The target is a DUF3489 domain-containing protein from Alphaproteobacteria.

Target sequence: MAKFKLTDIHKLILSAAATRPDGNLLPPPEGLGELSEMLRTSYGELLQHKFAMEVETGDQTQVWRIGEGKTFGLIITDKGKAAAGEVQPPTAKPVKKIDMVLDMLRREQGATLAELIDATGWLPHTTRAALTGLRKKGHILEKATRDGATCYATMAVA

Starting binder sequence: SRRRRRLRYIERLLRSLLRNLRRARRQVYRAYRDLRRERREAARNGRASGRELREYDRELRQLRMEYRLLARAYRSVRRWYRRVVRRRRQ

Here is the predicted structure of the unmutated complex.
């Protein structure tokens, strides 16, 4: 089985993404814009080999592809950050963030979208996608109003 | 400093990319010259049909386009490289 090797273009993309607060691989670094066809191939390879992952995005400058009625961007993974030769200070340890969301949803009062955003540090659309993902995994999420804001709760408790 | 180390890393990558783009341009140029010579010989010998000559011309146009794309990419990357070098020296 052939071993995948990162090119200079891959490394430049990953280096730029590693310095961004949200880890977006797009837009491309300024100097790479003219490489358009080679860039698409390079982005696809990073996704395929798990140096990046797809996330839903509302930002037109961050769109990687359109599909399933949604627009998707690319976020650097821990594998990608290691390959960039720069490891950000300990900020992206999201292993427990989805569990934190579930814990908040299990509270008697549930959680508003704003509360989930504050707790996770995720963008609003990322937070909404996480709720959709929980529903797809079988969690029953109920909507209610609390103090004029939409609140989400799960019924998993008997 | 971490900033200066990052700039040196990027500078190294850009130098390597510039070398690769130059190499790619040379390869495309050589392919163009060889194909142009081959087309001239085919036309002179009278053994190529009009369809075959049009195939040569289509491939030559594609190679010219690819050369121009690589030249644009090279200039864009070179501008970035120069900015990185300047920033590193500040």

All structures and binding outcomes here are computed predictions, and none comes from an assay.

The first candidate changes the binder by Q27I and L70Y, and what follows is a predicted enhancement of binding. Neither original residue has a steady hold on the target. I27, on the binder's first helix, lies against target W122, T126, A129 and A130. Y70, on the second helix, rests on target L123 and T126, hydrogen-bonding to the backbone of L123 and to T126. Binder V28 and E59 also engage, with target T126 and H125 respectively. The pair probably helps by covering a largely nonpolar patch from both helices. Both changes are kept in the running best.

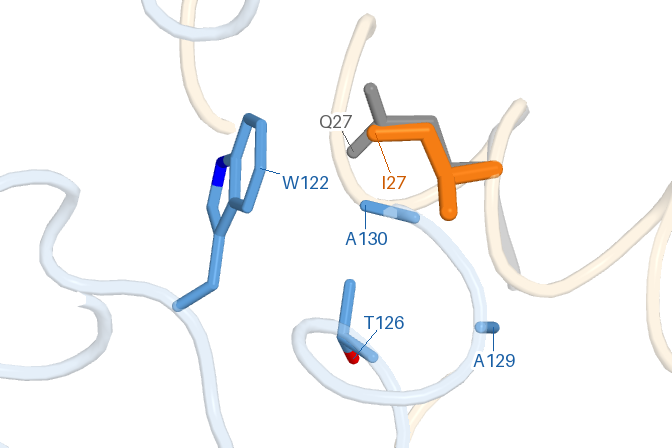
Q27I beside target W122, T126, A129 and A130, with the old binder laid onto the new pose; the old side chain is gray, the new one orange and the target's residues blue. Dashes in these pictures mark polar contacts in a single prediction; only those that persist from model to model count as bonds in the text.

The E59L, W80I candidate is built from the running best and is predicted to be a far weaker binder. It has no reliably modelled position on the target. Leucine cannot make the hydrogen bond from E59 to target H125, and isoleucine is probably too small to replace W80 across target L12, P29, G31 and L32. Either loss could be responsible, and both changes are dropped.

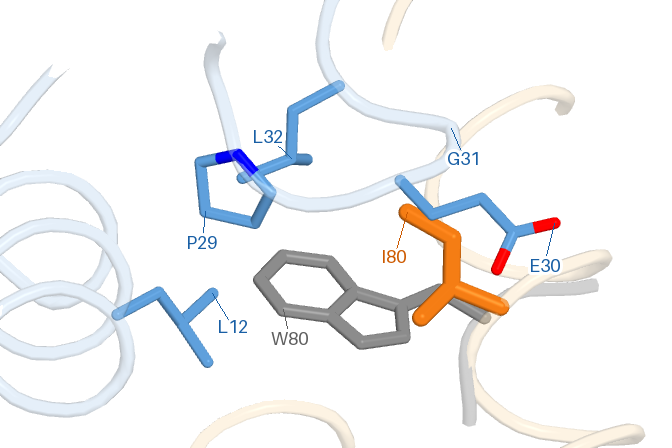
W80I with target L12, P29, E30, G31 and L32.

Candidate I27M, Q62E, W80Y shows a loss in predicted affinity. M27 does not settle on the patch that I27 covers. E62 gives up the contact of Q62 with target H125, and binder E59 and L63 leave that histidine too. Y80 lies along target P29, E30 and G31 but misses L12 and L32, suggesting that the smaller ring falls short of the leucines. With several sites loosened at once, no single change can be blamed, and none is kept.

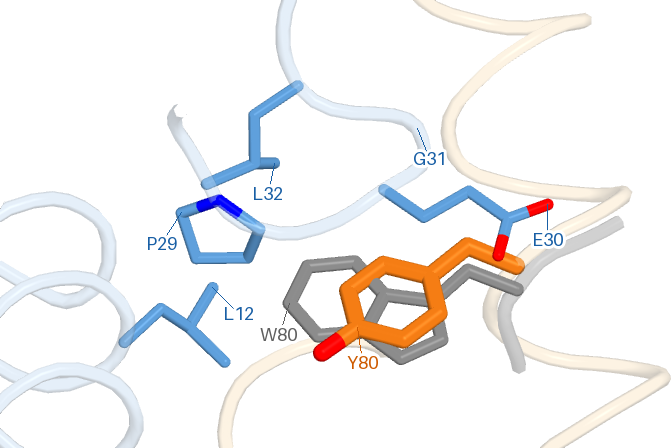
W80Y with target L12, P29, E30, G31 and L32.

With I27T and V77R, the binder is predicted to underperform the running best by a wide margin. No dependable complex emerges, so the explanation rests on the old contacts. Threonine offers a smaller, more polar surface to the patch around target W122. Arginine brings bulk and charge where V77 only grazes target G31 and L32, and may crowd that loop. Both are discarded.

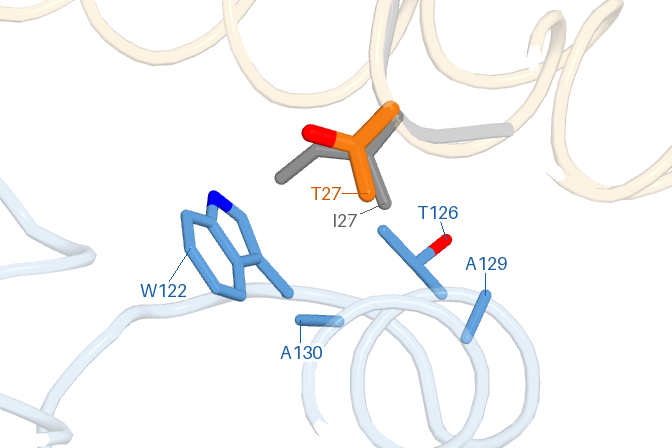
I27T near target W122, T126, A129 and A130, with the variant laid onto the earlier design's pose.

The pair A24T and L63M is predicted to be roughly affinity-neutral. T24 hydrogen-bonds to target W122, which alanine only brushes, while M63 trades the contact of L63 with target H125 for a faint one with A129. Binder Y70 picks up target M38, and binder I27 loses target T126. These gains and losses may cancel, and the running best stays.

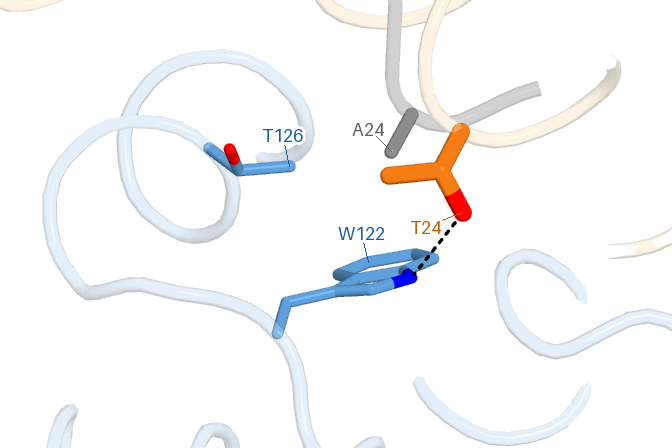
A24T with target W122 and T126.

Changing the binder by L21R and D34E severely impairs predicted binding. The candidate cannot be placed on the target with confidence. L21 sits at the edge of target L35, a nonpolar neighbor that is likely a poor match for arginine. Binder D34 forms a salt bridge with target K136, and glutamate keeps that charge on a longer arm. Chemistry points to L21R, though this candidate cannot separate the two. Neither is kept.

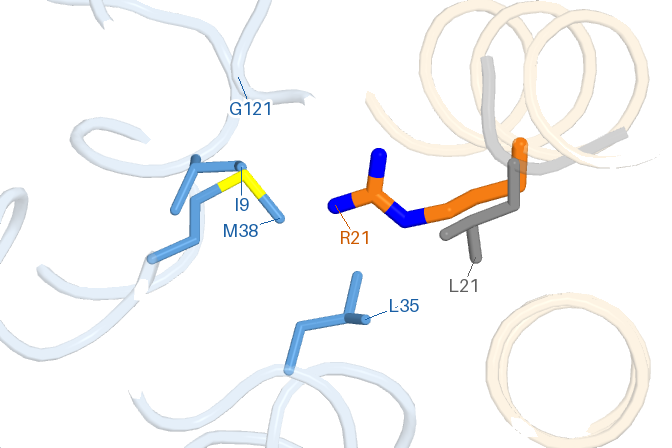
L21R with target I9, L35, M38 and G121.

Built from the running best, the Q62M, L69Y candidate is predicted to be the stronger binder. M62 meets target H125 as glutamine does, but with a less polar side chain. Y69 retains the leucine's contact with target L123 and extends to L35, which binder L21 now also engages. The wider nonpolar coverage plausibly outweighs a looser fit of binder R72 against target E34 and the approach of binder R23 to the like-charged target K96. Both changes carry forward.

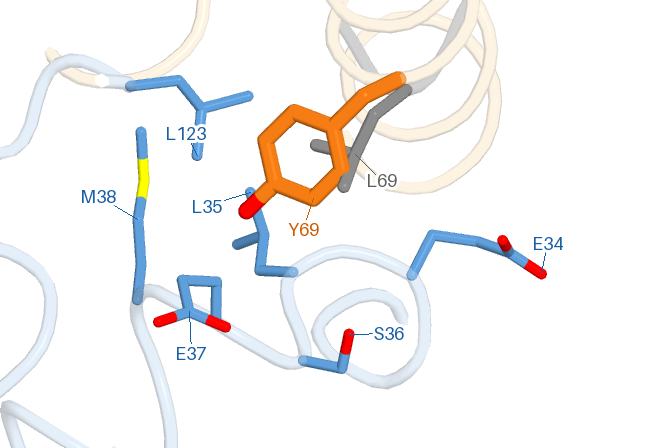
L69Y with target E34, L35, S36, E37, M38 and L123.

Candidate R19F, R23E, A73G brings a gain in predicted affinity. Where R19 only skims target P94, F19 lies against P94 and K96. E23 removes the positive charge beside target K96, nestles against K96 and K97, and hydrogen-bonds to the backbone of K97 and I98. An aromatic ring and an acid probably suit this proline- and lysine-bearing stretch better than arginines do. G73 largely gives up the alanine's contact with target L35, while nearby binder Y69 gains a hydrogen bond to the backbone of target E37. The share of each change is unknown, and all three join the running best.

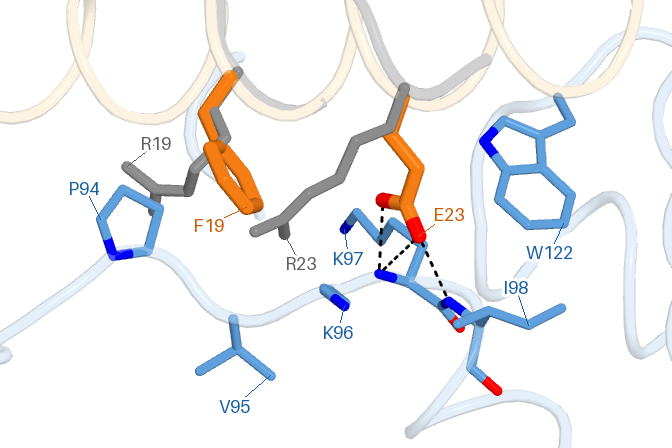
R23E and R19F with target P94, V95, K96, K97, I98 and W122.

Given L13I and L17R, the binder is expected to underperform the running best. I13 keeps target D8 and L12 but exchanges K11 for P90, and R17 makes only glancing contact with target T7 and I9, where L17 sits snugly against I9. The binder shifts, losing the hydrogen bonds from its R6 to target S15 and from its S16 to target D8. A charge facing nonpolar I9 is a plausible cause, although the altered branching at position 13 may contribute. Both leucines stay.

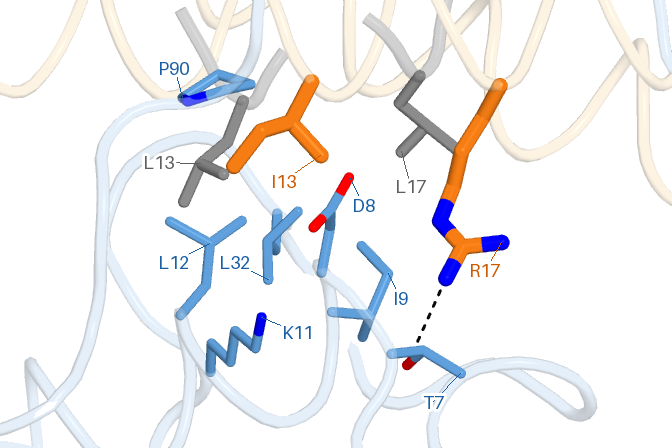
L13I and L17R with target T7, D8, I9, K11, L12, L32 and P90.

Together, Y9F and D34E come out about neutral for predicted affinity. Y9 hardly reaches target K11, whereas F9 lies along target V87, Q88 and P89; these added contacts bring no evident benefit. E34 preserves the binder's salt bridge with target K136. That tolerance suggests L21R is the main problem in the earlier candidate containing D34E, although the background now differs. The running best is unchanged.

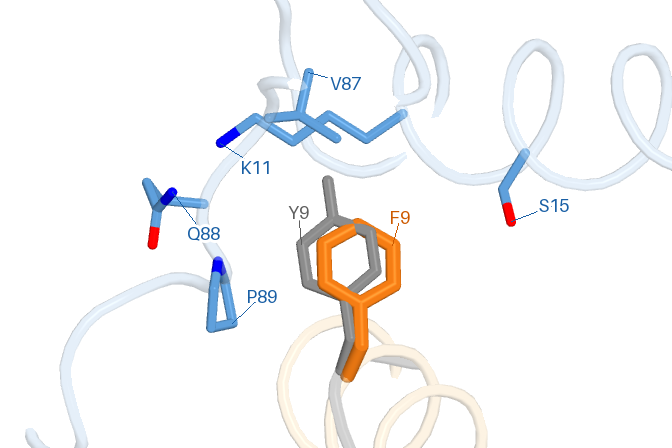
Y9F with target K11, S15, V87, Q88 and P89.

When the binder takes R6M and W80P, a large impairment of binding is predicted. M6 loses the arginine's hydrogen bond to target S15. P80 touches target L35 and abandons the tryptophan's site at L12, P29, G31 and L32. The binder moves, and its L13, L14 and S16 lose contacts with target K11, L12 and D8 respectively. Proline both removes the large ring and tends to disrupt helices, making it the likelier culprit. Neither change is retained.

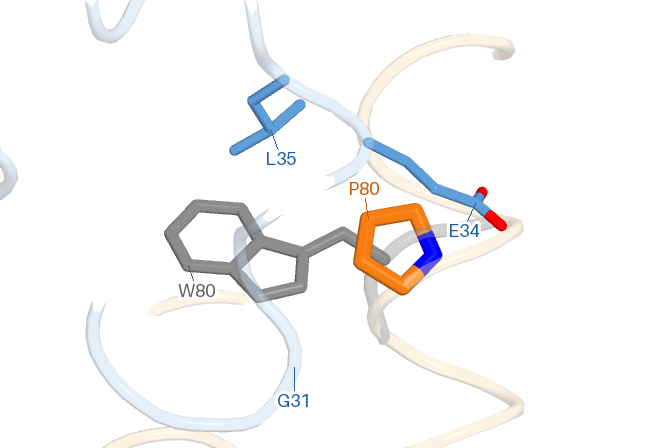
W80P with target G31, E34 and L35, with the old binder laid onto the new pose.

The R12K, F19Y candidate, made from the running best, is predicted to bind neither clearly more strongly nor more weakly. Binder position 12 remains peripheral, brushing target P89 and T91 in place of Q88. Y19 meets target P94 and K96 just as F19 does, so the ring seems to do the work and the hydroxyl to add little. The changes are not adopted.

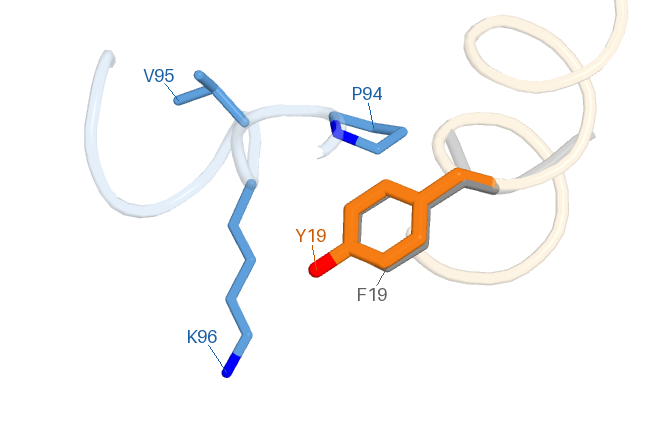
F19Y with target P94, V95 and K96.

Candidate R6K, S76N shows essentially no change in predicted affinity. K6 lets go of target S15, and N76 stays against target G31 and E34 without the serine's hydrogen bond to the G31 backbone. Binder I10 gains contact with target L12. Both hydrogen bonds appear dispensable, which strengthens the suspicion that proline drives the R6M, W80P result. The running best stands.

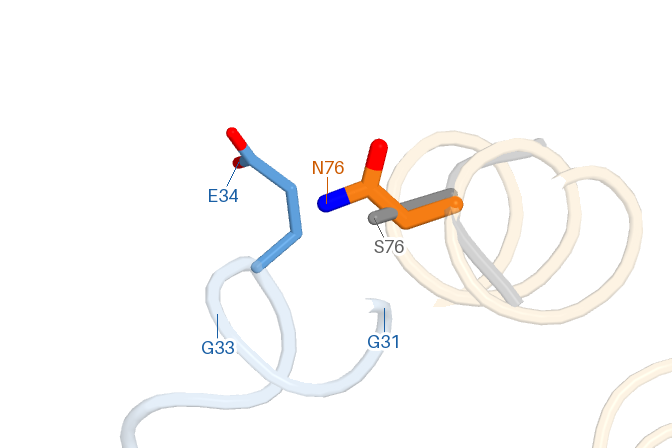
S76N with target G31, G33 and E34.

Carrying L14K and I27Y, the binder falls below the running best in predicted binding. K14 keeps little of the leucine's contact with target L12, a nonpolar partner unlikely to welcome a charge. Y27 reaches target I98 and retains W122 and A130 but loses T126 and A129, so the larger ring may fit the helix surface less closely than isoleucine. Either could explain the decline, and both are dropped.

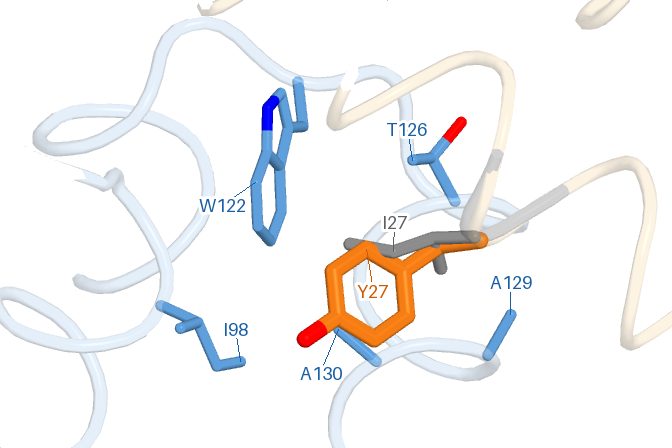
I27Y with target I98, W122, T126, A129 and A130.

The combination E23H, Y69M, Y70V is predicted to be strongly affinity-reducing. H23 touches target I98 but lacks the glutamate's backbone hydrogen bonds and lysine contacts. M69 keeps only target L123, whereas Y69 also lies against L35, E37 and M38 and hydrogen-bonds to their backbone. V70 scarcely reaches target M38 and L123 and loses the tyrosine's bonds to L123 and T126. Removing so much polar anchoring and ring surface together probably explains the drop, and none of these changes is kept.

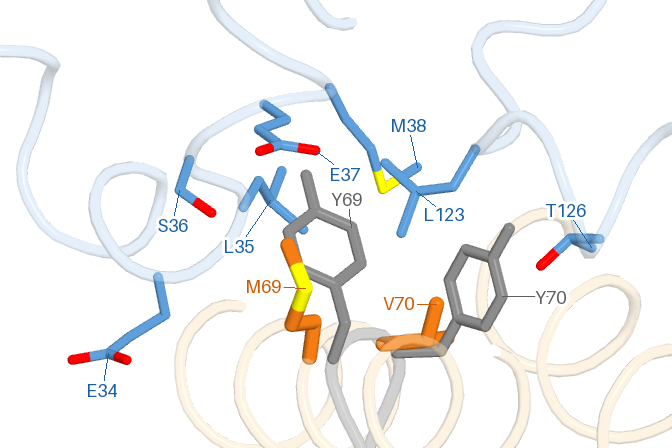
Y69M and Y70V with target E34, L35, S36, E37, M38, L123 and T126.

The best design overall carries R19F, R23E, Q27I, Q62M, L69Y, L70Y and A73G. It has a confidently modelled interface and is predicted to bind far better than the starting design.

Final binder sequence: SRRRRRLRYIERLLRSLLFNLREARRIVYRAYRDLRRERREAARNGRASGRELREYDRELRMLRMEYRYYARGYRSVRRWYRRVVRRRRQ

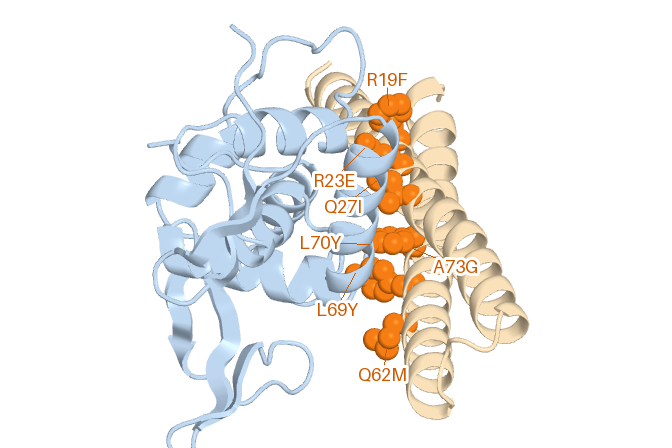
The final complex, with the target pale blue, the binder pale orange and the side chains that differ from the start as orange spheres.

The predictions favor a binder that covers the target's nonpolar patches and hydrogen-bonds to the backbone beside them, though every position was tested in combination with others. At the center, they favor isoleucine at binder position 27 against target W122, T126, A129 and A130, and tyrosines at 69 and 70 across target L35, M38 and L123. Binder E66 bonds to target H125 and T126, with binder E59, M62 and L63 gathered around the histidine. Target P94 to I98 is best served by an aromatic ring at binder position 19 and glutamate at 23. Toward one end, binder W80 spans target L12, P29, G31 and L32, and toward the other, either acid at binder position 34 pairs with target K136.

Conservative changes at binder positions 6, 9, 12 and 76 appear to be tolerated. The predictions argue against positive charges in place of binder L14, L17, L21 or V77, against smaller side chains at 69, 70 or 80, especially proline at 80, and against replacing I27 with methionine, threonine or tyrosine.